A lone phenylalanine sat among the glutamates of a helix, close to a loop of three glycines. Together they marked the binding site on the bacterial nucleoid-associated protein CML13_02905, the target of a nanobody design run. All structures and effects on binding described here came from a prediction model, not from laboratory tests.

The target sequence: MAGVGKLLKQAQKMQKQMEAVQAELSNTILEVSSGGGAINVKINGQGEFQAFKIDPEFLKEDAEFVEETLLAAVQEAATKAKETSEEAMGAVTGGMGGFPGLM

The starting nanobody: QVQLVESGGGLVQPGGSLRLSCAASGFTDSIAIMAWFRQAPGKEREGVSWLLTQSGPTTYVDSVKDRFTISRHNANNTVYLQMNMLKPEDTAIYYCAAAKTIAGRRRVEAYDYWGQGTQVTVSS

The predicted pose of the binder on its target:
């Protein structure tokens, strides 16, 4: 009974920390610039795309080049968001070291 | 600052192959695209192939598509142009070029850095 109660309290604390990190990730804006500023992508730490800004001169290129280059840019942004989220969540699920109260 | 040096040109028979190298020094994160241009006698310099320094497609002018391959060796900042199935109309001075933006990539005026050029001659 005492051991089960302690595990439940630890699980509840971890869930609260995870919710806080997820909320912080939603407010974290990551920006990817590619093609020397021709494509700028904003994505949050939860992987939600926020904005695109594209140089009008780049849009004059053939459709295949624009499509493939833009795809590469958004894939880079998504990877950056995933890495950011995994690092932040890894600190919480590691079960201790990411807890600010221990500092 | 960026400096570009081409090598690998020469005389080759029709149907033959050459591999051009472009050694870059002083290469910075500000370079967005590297390209090969060529200039045949009496003609304007024209784009041949393009490689983005970040993720993105490699591209080619239609006349060399499926015959030429652009690639990059990151460890030594060298860009290559593998030229297969060479034709007499491929005879030109080949230039390596670099620019800070991919916008306007087909225009000579968009490129900030140029190599000295290497001669490719395709003749029987």
């Amino acid at each position: 009974m005492a051991g089960v109660g302690k595990l439940l309290k630890q699980a509840q604390k971890m869930q609260k920390q995870m919710e806080a990190v997820q909320a912080e990730l939603s407010n974290t804006i990551l920006e990817v610039s590619s093609g020397g500023g021709a494509i700028n992508v904003k994505i949050n730490g939860q992987g939600e795309f926020q904005a695109f800004k594209i140089d009008p001169e780049f849009l004059k290129e053939d459709a295949e080049f624009v499509e493939e280059t833009l795809l590469a840019a958004v894939q880079e942004a998504a990877t950056k968001a995933k890495e950011t989220s995994e690092e932040a969540m890894g600190a919480v699920t590691g079960g201790m070291g990411g807890f600010p109260g221990l500092m | 600052q960026v400096q570009l040096v081409e090598s690998g040109g020469g005389l080759v028979q029709p149907g033959g192959s050459l591999r051009l190298s472009c050694a870059a020094s002083g290469f910075t994160d500000s370079i967005a695209i590297m390209a090969w241009f060529r200039q045949a006698p009496g003609k304007e310099r024209e784009g041949v192939s393009w490689l983005l320094t970040q993720s993105g497609p490699t591209t080619y002018v239609d006349s060399v598509k499926d015959r030429f391959t652009i690639s990059r060796h990151n460890a030594n900042n060298t860009v290559y142009l593998q030229m297969n199935m060479l034709k007499p109309e491929d005879t030109a001075i080949y230039y390596c070029a670099a620019a800070k933006t991919i916008a306007g990539r087909r225009r000579v005026e968009a490129y900030d850095y140029w190599g000295q050029g290497t001669q490719v001659t395709v003749s029987s």

Residues were numbered sequentially along each chain, with no antibody numbering scheme. In each round, a script changed the binder's parent sequence, meaning the best design so far.

Round 1 changed Q to V at position 54, in CDR2, and T to S at position 101, in CDR3. Both old residues hydrogen-bonded to the backbone of target G35, in the glycine loop. The predicted verdict was a loss, and the parent stayed. V54 found no lasting contact and S101 only grazed the target. Glycine offers little besides backbone, so losing these bonds probably mattered.

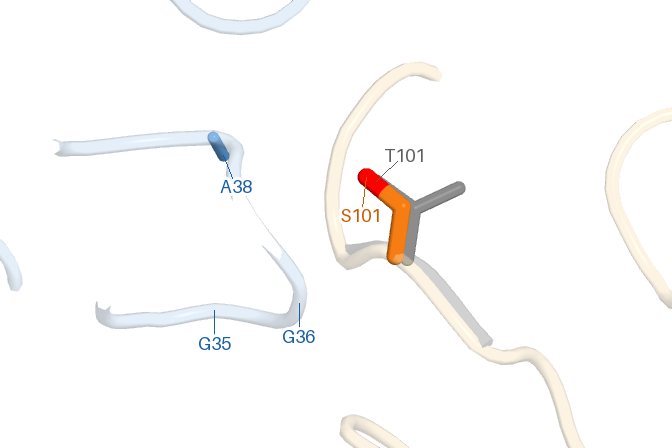
T to S at position 101 beside target G35, G36 and A38, with the old side chain gray, the new one orange and target residues blue. In every panel, a dashed line is a polar contact in that particular model; the text follows the consensus of the predictions, so the two can differ.

Round 2 changed A to I at position 103 and R to F at position 105, both in CDR3. A103 lay against target E57, while R105 rested on target E61 and F65 and formed salt bridges with E61 and D62. Predicted binding was stronger, and both changes were carried forward. I103 reached target A38 and D55, and F105 kept the packing without the salt bridges. The larger isoleucine may have filled spare room, though neither change was tested alone.

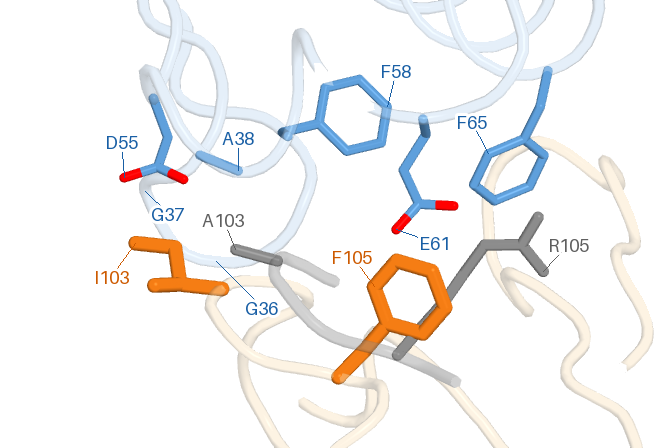
R to F at position 105 and A to I at position 103, near target A38, D55, E61 and F65.

Round 3 changed S to R at position 55 and P to F at position 57, in CDR2, and F back to R at position 105. S55 had only brushed target A72, P57 lay on target F65, E68 and T69, and F105 on E61 and F65. The variant looked like a better binder in the model and became the parent. R55 formed a salt bridge with target E68 and lay along L71 and A72. F57 covered target E64, F65 and E68, and R105 regained its salt bridges. Arginine plausibly suited this acidic surface by pairing a positive tip with a stem that could pack.

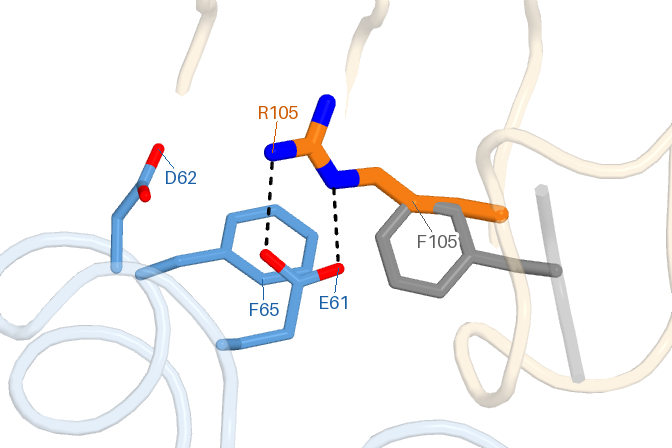
F to R at position 105, with target E61, D62 and F65.

Round 4 changed R to S at position 55 and T to D at position 101. R55 had engaged target E68, L71 and A72, and T101 had bonded to the backbone of target G35 and G36. The computed verdict was a large loss, so the parent was retained. S55 made no steady contact, and D101 touched G36 without either hydrogen bond. Removing a positive charge and adding a negative one probably worked against so acidic a site.

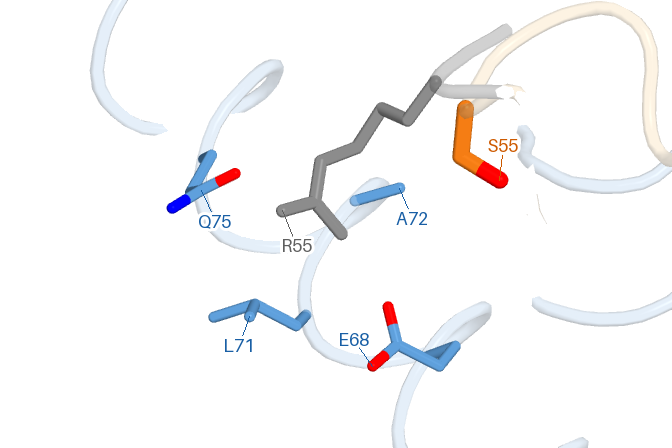
R to S at position 55, with target E68, L71, A72 and Q75.

Round 5 changed R to A at position 105 and R to H at position 107. Their salt bridges had run to target E61 and D62, and to target E57, respectively. Binding was predicted to be weaker, and both changes were dropped. A105 hardly reached target E61 and F65, and H107 held no partner. The shorter, largely uncharged replacements apparently could not engage those carboxylates.

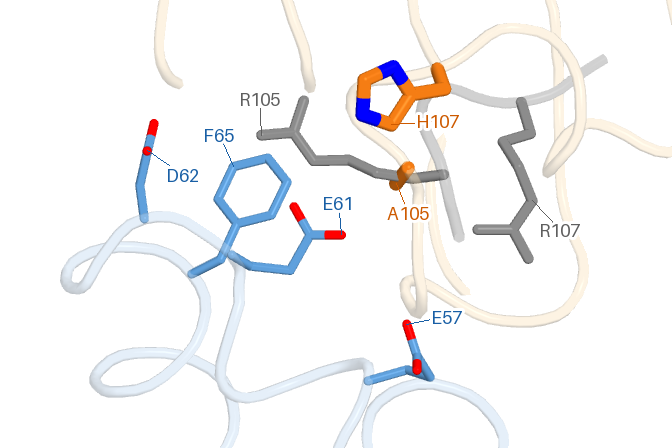
R to A at position 105 and R to H at position 107, with target E57, E61, D62 and F65.

Round 6 changed A to S at position 32, in CDR1, and G to V at position 104, in CDR3. A32 sat against target G35, and G104 just skimmed target E57. The model made this variant look like a much worse binder, and it was discarded. S32 added a hydrogen bond to target G36, but binder T101 lost its bond to G35, and binder I102 lost touch with target A38 and T69. Valine made little contact itself and may have distorted CDR3, since it cannot adopt every backbone shape open to glycine.

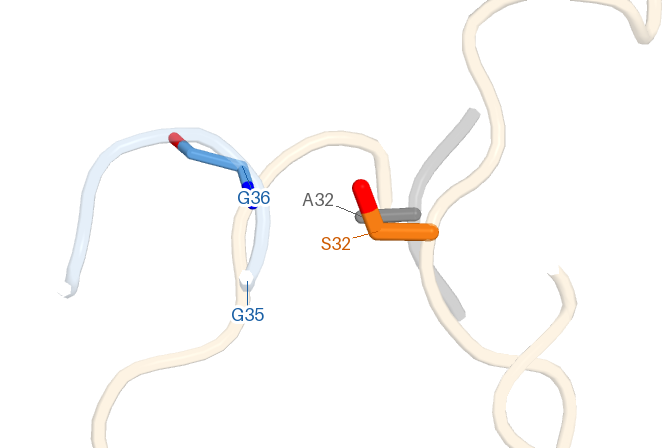
A to S at position 32, with target G35 and G36.

Round 7 changed F to M at position 57 and R to M at position 105. F57 had covered target E64, F65 and E68, while R105 had combined packing with salt bridges to target E61 and D62. The prediction came back as a loss, leaving the parent in place. M57 lay on target F65, E68 and T69, and M105 still met E61 and F65. Packing survived, so the missing ring or charge may explain the decline.

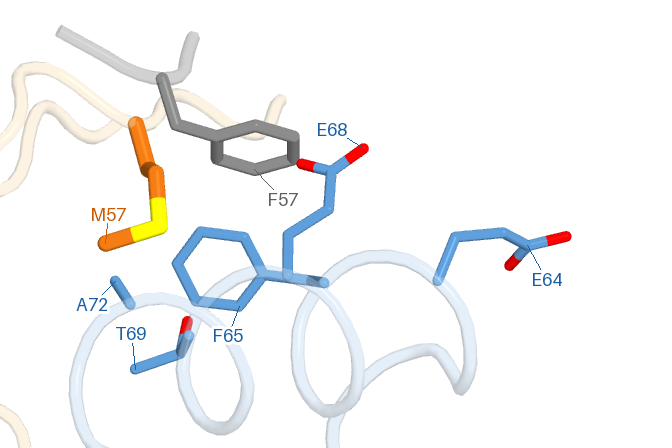
F to M at position 57, with target E64, F65, E68, T69 and A72.

Round 8 changed F to V at position 57, T to R at position 101 and R to W at position 106. The old residues had respectively covered target F65 and its neighbors, bonded to the glycine loop and paired with target D62. Expected binding was far weaker, and the parent stood. The model could not place this variant reliably, so there were no new contacts to interpret.

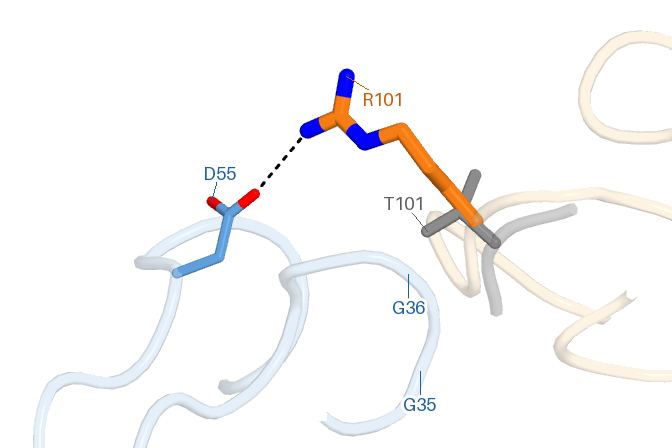
T to R at position 101, with target G35, G36 and D55.

Round 9 changed A to H at position 32 and L to K at position 52, in CDR2. A32 had touched target G35, and L52 target F65. This variant was predicted to be a better binder and became the parent. H32 spread across target G35 and G36. K52 kept the F65 contact while adding a salt bridge to target E68 and a hydrogen bond to T69. Lysine's carbon chain seemed to do leucine's job while its amine reached polar partners, though histidine may have shared the credit.

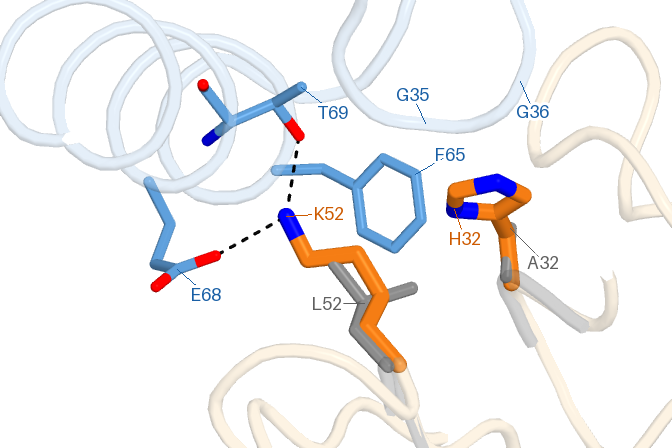
L to K at position 52 and A to H at position 32, with target G35, G36, F65, E68 and T69.

Round 10 changed H to T at position 32, I to Y at position 33 and K to Y at position 52. H32 had covered target G35 and G36, I33 had grazed target F65, and K52 had engaged F65, E68 and T69. The modelled verdict was a large loss, and nothing was kept. Both tyrosines met F65, and Y52 bonded to target S34, but T32 scarcely reached the glycine loop. Salt bridges from binder positions 52 and 105, to E68 and D62, disappeared. Aromatic packing apparently did not make up for these losses.

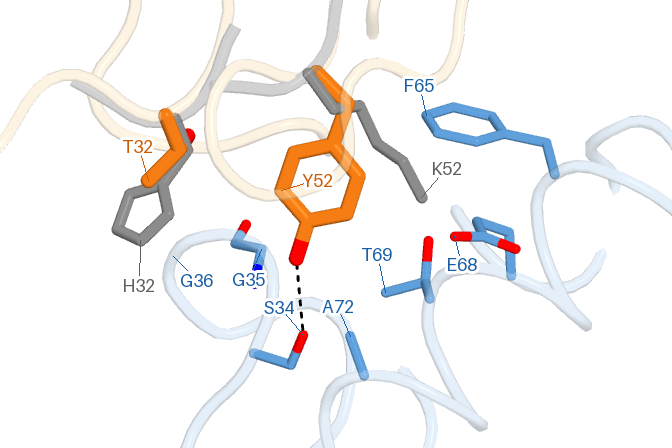
K to Y at position 52 and H to T at position 32, near target S34, G35, G36, F65, E68 and T69.

Round 11 changed K to Y at position 52 and R to W at position 106. K52 had formed a salt bridge with target E68, and R106 with target E61 and D62. Predicted binding fell sharply, so the parent remained. Y52 rested on target G35 and F65, and W106 on E61. Binder R105 again lost its bridge to D62. Neutral rings were probably poor substitutes for charges facing these acids.

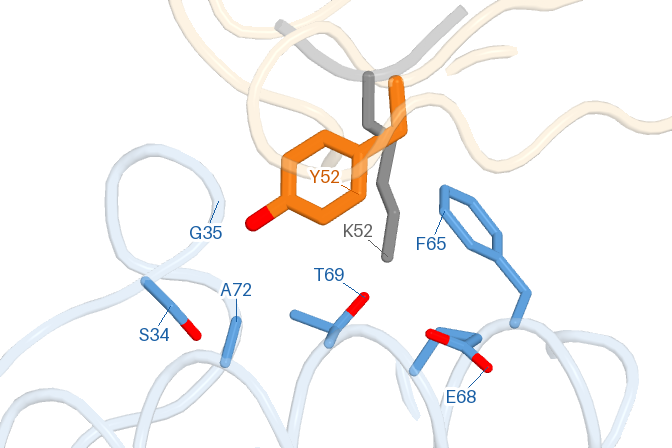
K to Y at position 52, near target G35, F65, E68 and T69.

Round 12 changed I to T at position 33, T to N at position 101 and I to V at position 103. I33 had brushed target F65, T101 had bonded to target G35 and G36, and I103 had lain against target A38, D55 and E57. The variant looked like a far worse binder in the prediction and was set aside. No trustworthy arrangement of the complex emerged, leaving the cause unresolved.

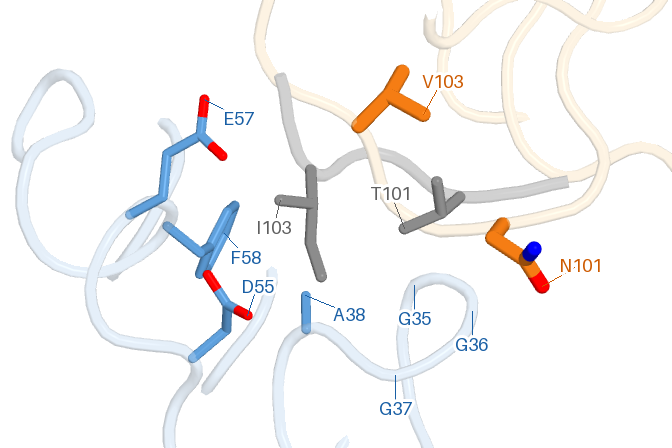
I to V at position 103 and T to N at position 101, laid onto the parent's pose near target G35, G36, A38, D55 and E57.

Round 13 changed T to Q at position 101 and R to F at position 107. T101 had held the backbone of target G35 and G36, and R107 had paired with target E57. The computed result was a large loss, and the parent carried on. Q101 touched G36 without hydrogen bonding, and F107 found no stable contact. Glutamine was perhaps too long to reproduce threonine's geometry, while phenylalanine had no charge to offer E57.

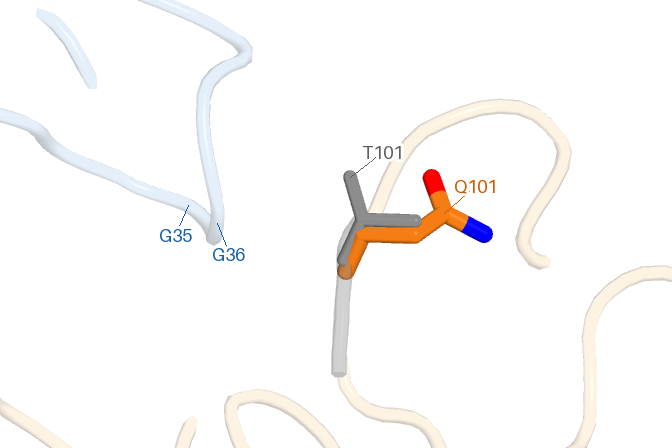
T to Q at position 101, with target G35 and G36.

Round 14 changed H to Y at position 32, R to L at position 55 and R to Y at position 106. H32 had covered target G35 and G36, R55 had engaged target E68, A72 and Q75, and R106 had bridged to target E61 and D62. Binding was expected to be weaker, so the changes were dropped. Y32 preserved the loop contacts and L55 lay on E68 and A72, but Y106 only skimmed its acids. The lost salt bridges were a likely cost.

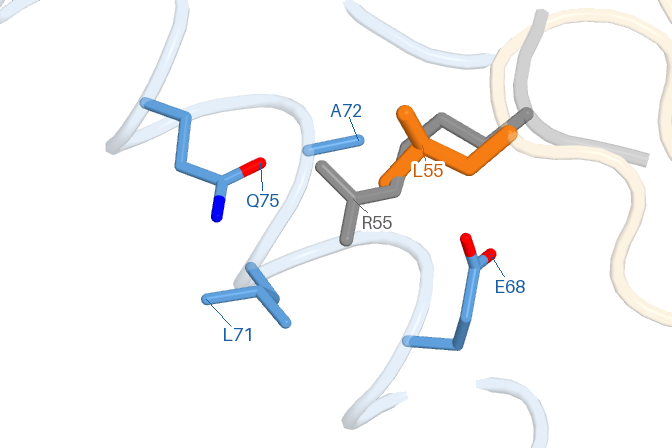
R to L at position 55, with target E68, L71, A72 and Q75.

Round 15 changed Q to E at position 54 and G to W at position 104. In this parent, Q54 hydrogen-bonded to target E76, and G104 lightly touched target E57. The variant was modelled as a much worse binder and was discarded. Its placement was too uncertain to yield contacts. Repulsion between the new glutamate and target E76, or crowding by tryptophan, remained conjectures.

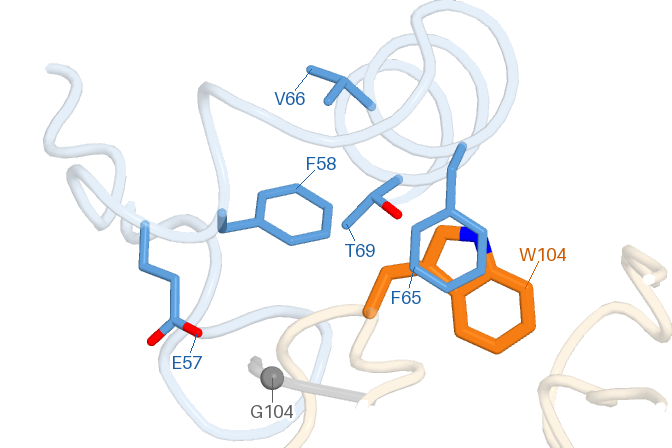
G to W at position 104, laid onto the parent's pose near target E57, F58, F65, V66 and T69.

Round 16 changed H to A at position 32, T to N at position 101 and I to A at position 103. H32 and T101 had engaged target G35 and G36, and I103 target A38, D55 and E57. The predicted verdict was a heavy loss, with the parent retained. A32 touched only G35, N101 bonded only to G36, and A103 grazed target D55 and F58. Together, the changes probably loosened the hold on the glycine loop and its surroundings.

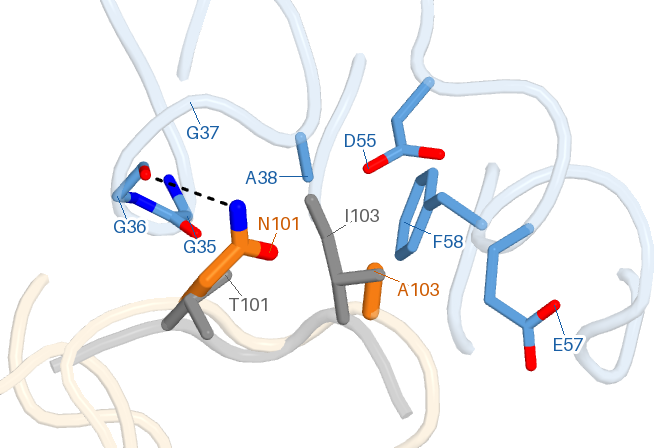
I to A at position 103 and T to N at position 101, near target G35, G36, A38, D55, E57 and F58.

Round 17 changed F to N at position 57 and G to I at position 104. F57 had covered target E64, F65 and E68, whereas G104 had hardly met target E57. Predicted binding was far weaker, and the parent stayed. The model settled on no dependable complex. Every replacement of G104 had now fared badly, suggesting a need for glycine's small size or flexibility, although each came with another change.

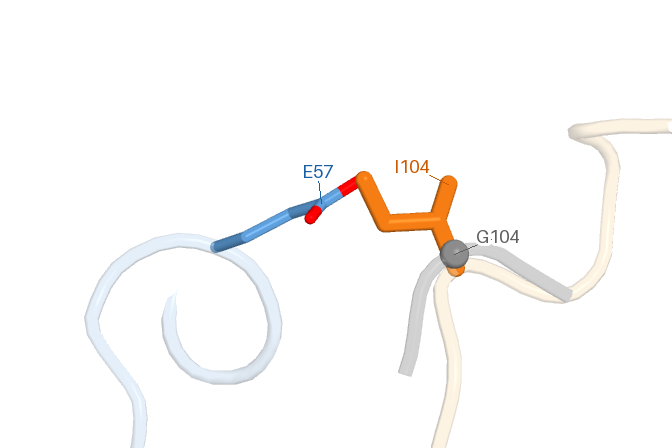
G to I at position 104, laid onto the parent's pose beside target E57.

The best design overall came from round 9. It differed from the start by H32, K52, R55, F57 and I103, had a confidently modelled interface, and was predicted to bind far better.

Its sequence: QVQLVESGGGLVQPGGSLRLSCAASGFTDSIHIMAWFRQAPGKEREGVSWLKTQRGFTTYVDSVKDRFTISRHNANNTVYLQMNMLKPEDTAIYYCAAAKTIIGRRRVEAYDYWGQGTQVTVSS

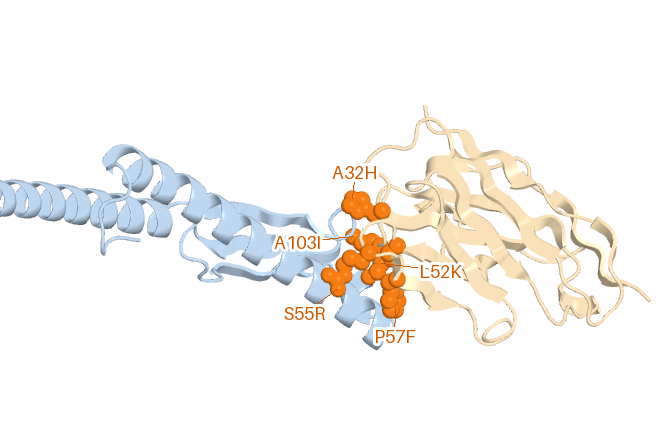
The whole final complex, with the target pale blue, the binder pale orange and side chains that differ from the start as orange spheres.

The predictions favored a binder that gripped the glycine loop, covered the phenylalanine and met the surrounding acids with positive charge. Because changes always came in groups, individual preferences remained inferences.

At the loop, the favored binder used T101 and the backbone of I102 to hydrogen-bond to target backbone, with the H32 ring lying alongside and a bulky hydrophobic I103 against target A38, D55 and E57. Around target F65, it placed an aromatic F57, together with T59, I102 and the long side chains of K52 and R105. For the acids, it offered K52 and R55 to target E68, R105 and R106 to E61 and D62, and R107 to E57, while a neutral, polar Q54 bonded to E76.

The predictions argued against replacing binder T101 or G104, shrinking positions 57 or 103, and adding acidic side chains. They also generally disfavored trading the interface lysine and arginines for neutral residues, although phenylalanine at position 105 had appeared in one improved design.